# Tuning a helical minibinder against a bacterial OB-fold protein

The target was a bacterial protein containing an OB-fold nucleic acid binding domain. Its binding site combined a greasy helix near the N terminus, strands bearing exposed glutamates, and a patch of arginines, with loops in between.

Target sequence: MSTKSLSVFTAITGAVLFTMTLPATAHHSIALQFDMTKTVSIEGTITGLEWRNPHAWLTVEAPNEAGEMELWQVEFGSANSLIRRGWRPDDLPVGTGIEVHGLPARDGSRTIDGEEVILSNGKTLLDGSAPGDR

The starting design was an 81-residue minibinder with two helices: GLREALMEIVKGLIAYYKRRIELYRREIRRHRDDLRDMGDGEREKRRETRRQLRDVKADLREAKFKLRVLEAAYRALEAMA

A model of the two together, with the target as the first chain:
Amino acid sequence: MSTKSLSVFTAITGAVLFTMTLPATAHHSIALQFDMTKTVSIEGTITGLEWRNPHAWLTVEAPNEAGEMELWQVEFGSANSLIRRGWRPDDLPVGTGIEVHGLPARDGSRTIDGEEVILSNGKTLLDGSAPGDR
Amino acid sequence: GLREALMEIVKGLIAYYKRRIELYRREIRRHRDDLRDMGDGEREKRRETRRQLRDVKADLREAKFKLRVLEAAYRALEAMA
């Protein structure tokens, strides 16, 4: 292998690591747990909200293709960051119809790294930063 | 091999940041529309929305930078073929 090829490979590896590691540990952890190359969407009903740091969590009950109700866990950024982005926990009471978009879990569990929610009244809330950028 | 694996990872990250950029652009438009539609009596809400807009613009800027780096990496990996 030529020294030019090795230098290019090193530079490429460094660039990939840079985008995955800054800020290092948070970005790296999300890529391990969630598939950043795919998206998932569910539509259902809020059954729970944990409004806390370092992550807020929604629990959403949604039907699968067979019509069976399944429970989903949706991770968002911190409660503090969400408030900055215009999220209010009062918009998310139990029983609210909701559509959730985000990243699917790599392990196939019913866990989503949430990116956006659309409430039944049409209000749209975006989790602003990429998970690793927070 | 390793080159192909890296290309697949980089390709996925490029698609991810392109999607994030569109989410941020949409959010920026929503905030701009909100600011346009607010009346004079909504001073605190207006200040909050301006802050949110500033933060999303910073997110957009950072995502664009990461995308530029990833696109360069992909081109370099292609050139190694």
């Amino acid at each position: 292998m030529s020294t030019k090829s090795l230098s290019v490979f090193t530079a490429i590896t460094g660039a990939v690591l840079f985008t995955m590691t800054l800020p290092a540990t948070a970005h790296h952890s999300i890529a391990l747990q969630f598939d950043m190359t795919k998206t998932v969407s569910i539509e259902g009903t809020i059954t729970g909200l944990e409004w806390r740091n370092p992550h807020a969590w929604l629990t959403v009950e949604a039907p699968n293709e067979a019509g069976e109700m399944e429970l989903w866990q949706v991770e968002f950024g911190s409660a503090n960051s969400l408030i900055r982005r215009g999220w209010r926990p009062d918009d998310l009471p139990v029983g609210t119809g909701i559509e959730v978009h985000g990243l699917p879990a790599r392990d196939g569990s019913r866990t989503i790294d949430g990116e956006e929610v659309i409430l039944s009244n049409g209000k749209t809330l975006l989790d602003g930063s990429a998970p690793g950028d927070r | 091999g390793l080159r192909e694996a890296l290309m697949e990872i980089v390709k996925g990250l490029i698609a991810y940041y392109k999607r994030r950029i569109e989410l941020y652009r949409r959010e920026i438009r929503r905030h701009r529309d909100d600011l346009r539609d607010m009346g004079d009596g909504e001073r605190e809400k207006r200040r909050e929305t301006r802050r949110q807009l500033r933060d999303v613009k910073a997110d957009l800027r950072e995502a664009k930078f990461k995308l530029r780096v990833l696109e360069a990496a992909y081109r370099a990996l292609e050139a190694m073929a």

The binder's first helix ran from target F9, past M36, to the strand residues E115, E116 and L126. Its second helix reached from target R84 and R85 back along the greasy helix. Each trial altered the working design, meaning the best design up to that point. All structures and effects described here are a model's predictions, plausible but untested by experiment.

## Along the first helix and across to the arginine patch

Trial 1 was R19Q, which, going by the model, likely diminished binding greatly. Binder R19, on the first helix, had rested against target T39 and formed a salt bridge with target E115. With glutamine there, the model could not place the binder reliably. Glutamine is shorter than arginine and uncharged, so loss of the salt bridge is a reasonable explanation.

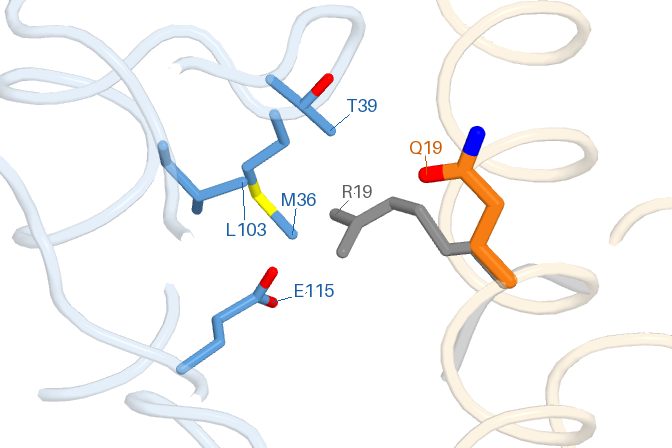
R19Q laid onto the earlier pose near target M36, T39, L103 and E115, with the old side chain gray, the new one orange and target residues blue. Only one of the repeated predictions is pictured each time, with dashes for its possible hydrogen bonds; the discussion ignores those that don't recur across predictions.

Trial 2 brought L13I/A76V; relative to the working design, predicted binding stayed about the same. Binder L13 had touched target M20 and M36, whereas isoleucine kept only M20. On the second helix, binder position 76 met target I12 as either alanine or valine. Both substitutions kept nonpolar side chains against a nonpolar surface, which may be why they were tolerated. Neither was carried forward.

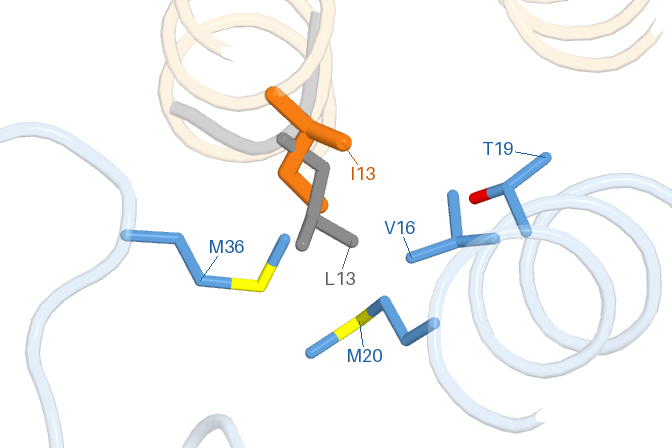
L13I with target V16, T19, M20 and M36.

In trial 3, the binder's R30L/Q52W change sharply decreased its predicted affinity. Binder R30 had lain against target T124, and leucine found no lasting partner. On the second helix, tryptophan preserved the hydrogen bond from binder Q52 to the backbone of target R84 and spread over R84, R85 and G86. That broader contact did not rescue the pair. Removing a positive charge near the acidic strand may have hurt, as may the bulky ring, but their effects could not be separated.

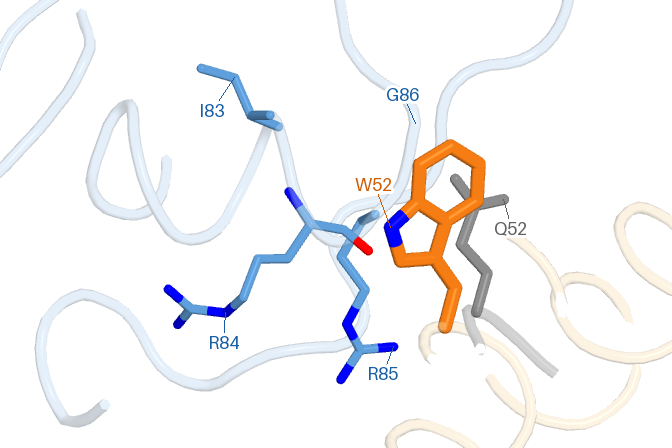
Q52W with target I83, R84, R85 and G86.

E22Y/E27D, in trial 4, was predicted to weaken binding severely. Binder E22, on the first helix, had no regular partner, while tyrosine reached target D133. Binder position 27 exchanged target L126 for I30, and the whole binder adopted a different pose. The new contacts therefore belonged to another, apparently poorer, arrangement.

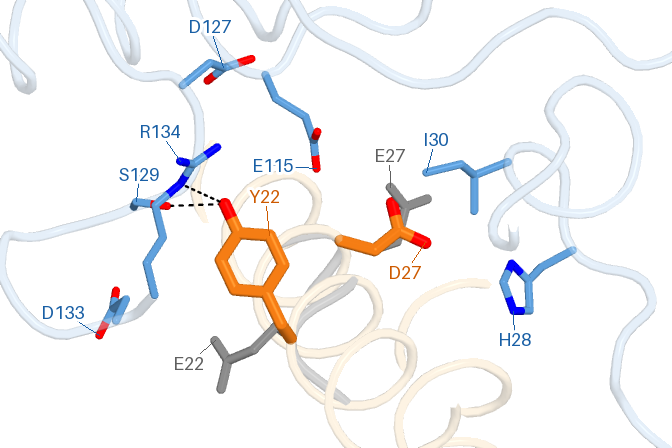
E22Y/E27D, with the old binder laid onto the new pose, among target residues including I30, E115 and D133.

## The greasy helix, the acidic strand and the rim

Trial 5 was L2A, and the model indicated that it likely diminished binding. Binder L2, at the start of the first helix, had sat against the ring of target F9, which alanine only grazed. Binder L6 and V10 gained contacts along the greasy helix, but binder R30 lost target T124 and binder M80 lost target V8. A methyl group was probably too small to cover the ring as leucine had.

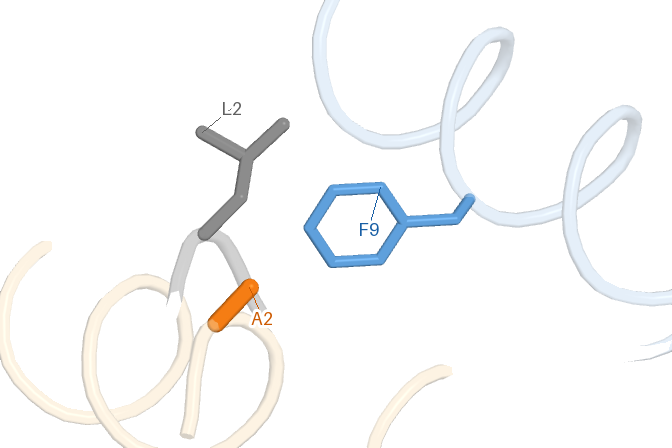
L2A beside target F9.

Next came R19M/E48D in trial 6; against the working design, modelled binding deteriorated badly. No dependable pose emerged. Methionine is long and flexible, but it cannot reproduce the salt bridge between binder R19 and target E115. Binder E48, on the second helix, had only brushed target I83. Its shortening may have contributed, although the similar result with R19Q suggests that the charge at position 19 mattered.

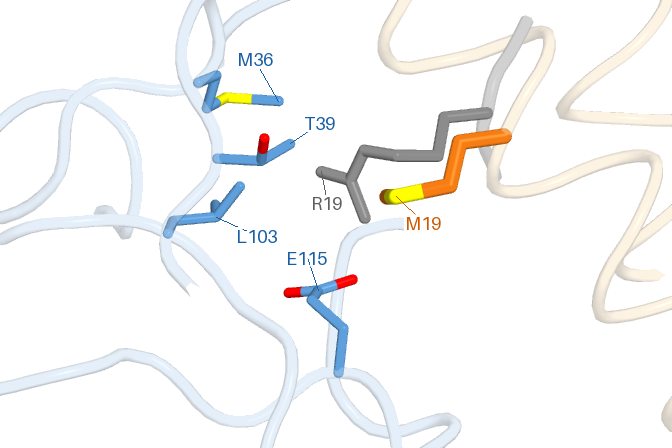
R19M with target M36, T39, L103 and E115.

Within the binder's second helix, the V56A change of trial 7 decreased computed affinity. Valine had made glancing contact with target R85, and alanine made none that lasted. Far away, binder M80 again lost target V8. These small differences do not clearly explain the decline, and the starting sequence remained the working design.

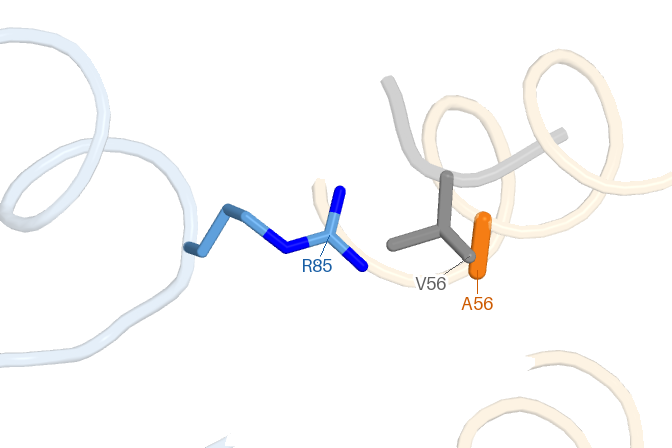
V56A beside target R85.

## The loop at target T37 and the middle of the first helix

A15V, in trial 8, was predicted to strengthen binding. Binder A15 had no consistent contact with the target, but valine reached T37 in a target loop. Its extra methyl groups plausibly closed a small gap, offering nonpolar surface to the threonine without much bulk. A15V became part of the working design.

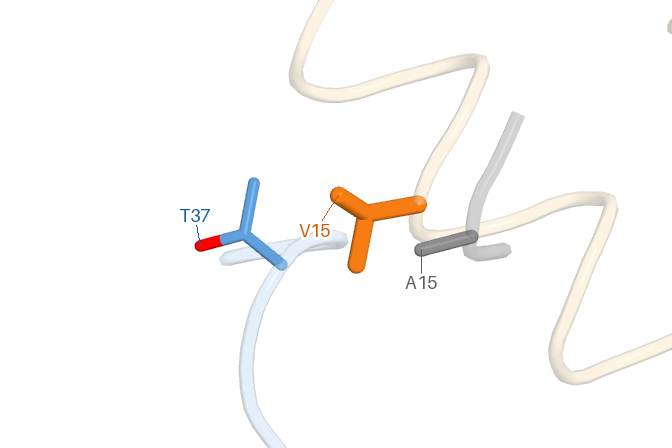
A15V beside target T37.

Trial 9 was G12Y/L23W, which by the model's account likely diminished binding greatly. Binder G12 had skimmed target M36 and T37, while binder L23 had nestled against target L126. With large aromatic rings at both first-helix positions, the binder had no convincing placement. Crowding is a plausible cause, though either ring or both could have been responsible.

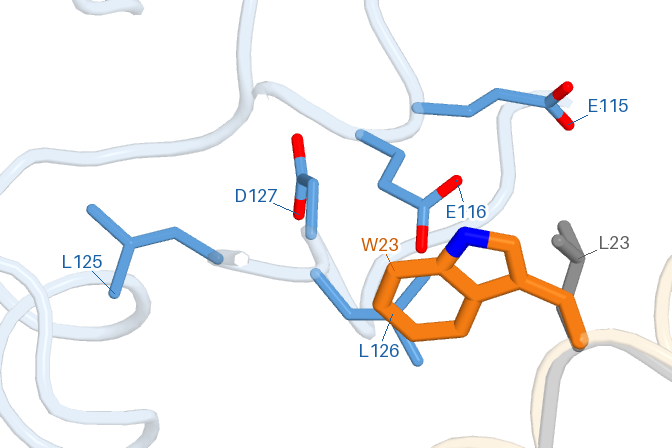
L23W laid onto the earlier pose near target E115, E116, L125, L126 and D127.

Trial 10 introduced Y17F/E27D; relative to the working design, predicted binding improved. Binder Y17 had formed a hydrogen bond to target D133. Phenylalanine, lacking the hydroxyl, gave that up and only lightly touched target T19. Binder position 27 stayed against target L126 with its shorter side chain.

The contacts offer no obvious reason for the gain. A hydrogen bond has to repay the cost of taking its partners out of water, and perhaps this one did not, but neither substitution was tested alone. E27D had also appeared in trial 4, so it was evidently not harmful in every setting. Both substitutions joined A15V in the working design.

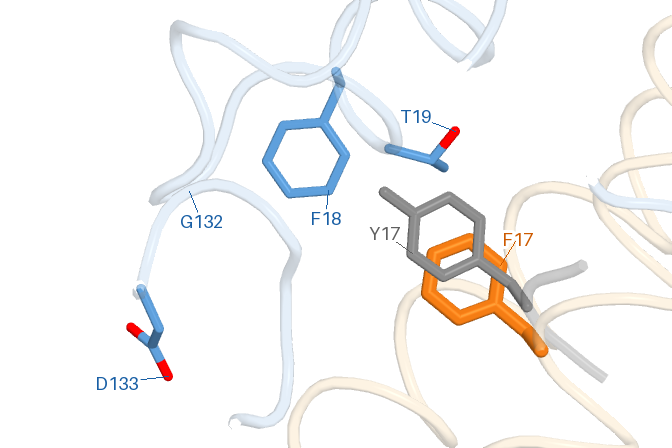
Y17F with target F18, T19, G132 and D133.

## Around target F9 and the edges of the site

In trial 11, the binder's R3V change sharply decreased its expected affinity. Both arginine and valine touched target F9, but the pose shifted. Further along the first helix, binder L13 and Y16 lost target M36, and binder R19 lost target T39. New contacts, including a salt bridge from binder R26 to target D113, did not compensate. Arginine's long stem may have held the helix at a spacing that short, branched valine could not maintain.

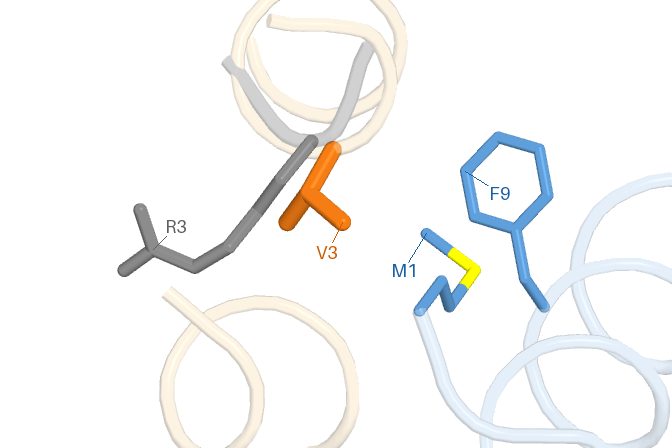
R3V near target M1 and F9, with the old binder laid onto the new pose.

E71Q, in trial 12, left predicted binding essentially unchanged. This second-helix position had no persistent target contact as glutamate or glutamine, so its charge probably mattered little to the interface. Elsewhere, binder R51 came near the similarly charged target R84 without an evident penalty. The substitution was not kept.

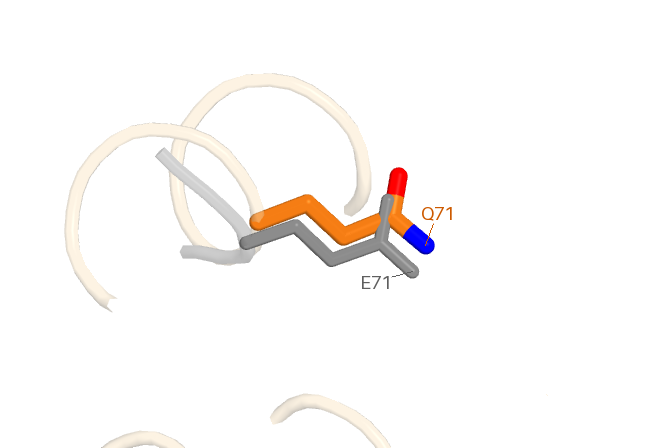
E71Q, with no target residue close enough to be drawn.

Trial 13 was G12S, and the model suggested that it likely had little effect on binding. Binder glycine had been in faint contact with target M36 and T37, and serine just reached T37. There seemed to be room for a small side chain, but little to gain from this one. The working design kept its glycine.

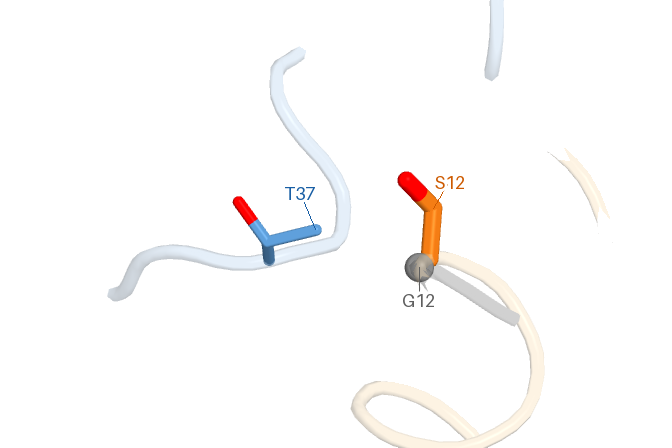
G12S beside target T37.

## The second helix and the target's tail

Trial 14 brought D55E; compared with the working design, computed binding held about level. Binder position 55 only skirted target R84 and R85 with either side chain, although binder Q52 gained contact with target G86. A longer acid might seem well suited to an arginine patch, but it formed no salt bridge, and aspartate stayed.

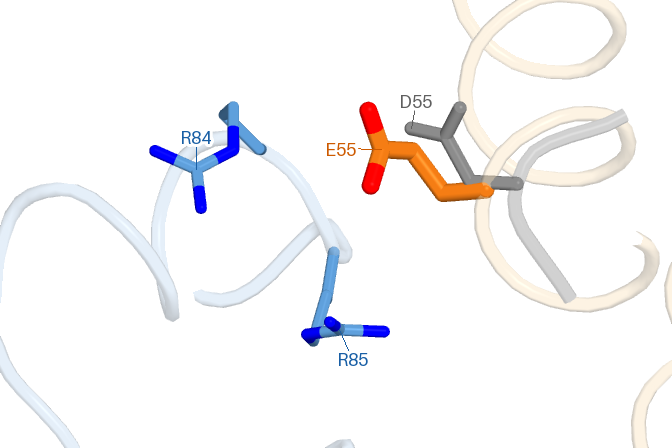
D55E with target R84 and R85.

Within the binder, the V69M change of trial 15 did not appreciably alter predicted affinity. Valine had contacted target A15 and T19 on the greasy helix, while methionine retained only A15. Binder R3 and L77 also lost target F9, and binder L13 lost target M20. The contacts do not show why those losses cost so little, though the position did remain nonpolar. V69M was not carried forward.

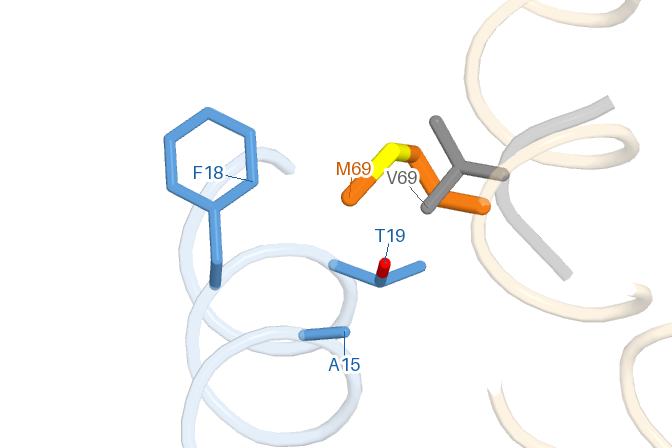
V69M with target A15, F18 and T19.

E22Y/A76L, in trial 16, was predicted to weaken binding severely. Binder position 76 hardly reached target I12 before or after. The new tyrosine on the first helix lay against D133 and R134 in the target's tail, and the pose shifted, separating binder L13 from target M20 and M36, and binder R19 from target T39. Both trials containing E22Y moved the binder, hinting that the tyrosine favored a competing arrangement, but it was never tried alone.

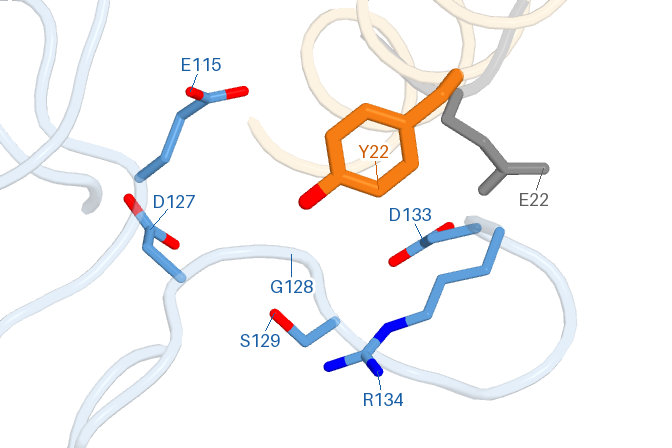
E22Y, with the old binder laid onto the new pose, among target residues including E115, D133 and R134.

## The whole interface

The best design overall was A15V/Y17F/E27D, reached in trial 10. Its predicted binding was far better than that of the starting design, and its interface was modelled with confidence.

Final sequence: GLREALMEIVKGLIVYFKRRIELYRRDIRRHRDDLRDMGDGEREKRRETRRQLRDVKADLREAKFKLRVLEAAYRALEAMA

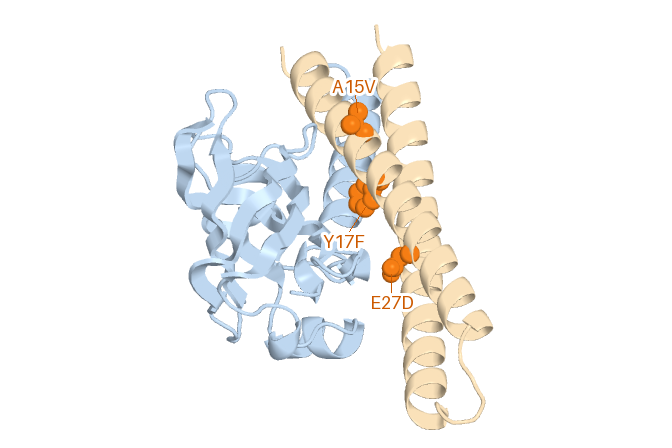
The final complex, with the target pale blue, the binder pale orange and the side chains of A15V/Y17F/E27D as orange spheres.

The predictions favor a binder that covers the target's greasy helix with substantial nonpolar side chains: L2, L6 and L13 on the first helix, and F65, V69, L70, L77 and M80 on the second. Next to target F9, they prefer leucine to alanine at binder position 2 and arginine to valine at position 3.

Across the charged surface, they favor complementary partners. Binder R19 and R20 paired with target E115, and binder R26 and R30 with target E116, with the most direct evidence supporting R19. Binder E48 and D59 met target R88 and R85, respectively. Nearby, binder L23, Y24 and D27 gathered around target L126, and binder Y16 covered target M36.

At the margins, the predictions favor valine at binder positions 15 and 56, and F17 together with D27. They argue against neutralizing R19, and against adding large aromatic rings at binder positions 12, 22, 23 and 52, although those rings were only tried in paired substitutions. An added contact looked most useful when, like binder V15 against target T37, it came from a modest side chain that fitted the existing pose.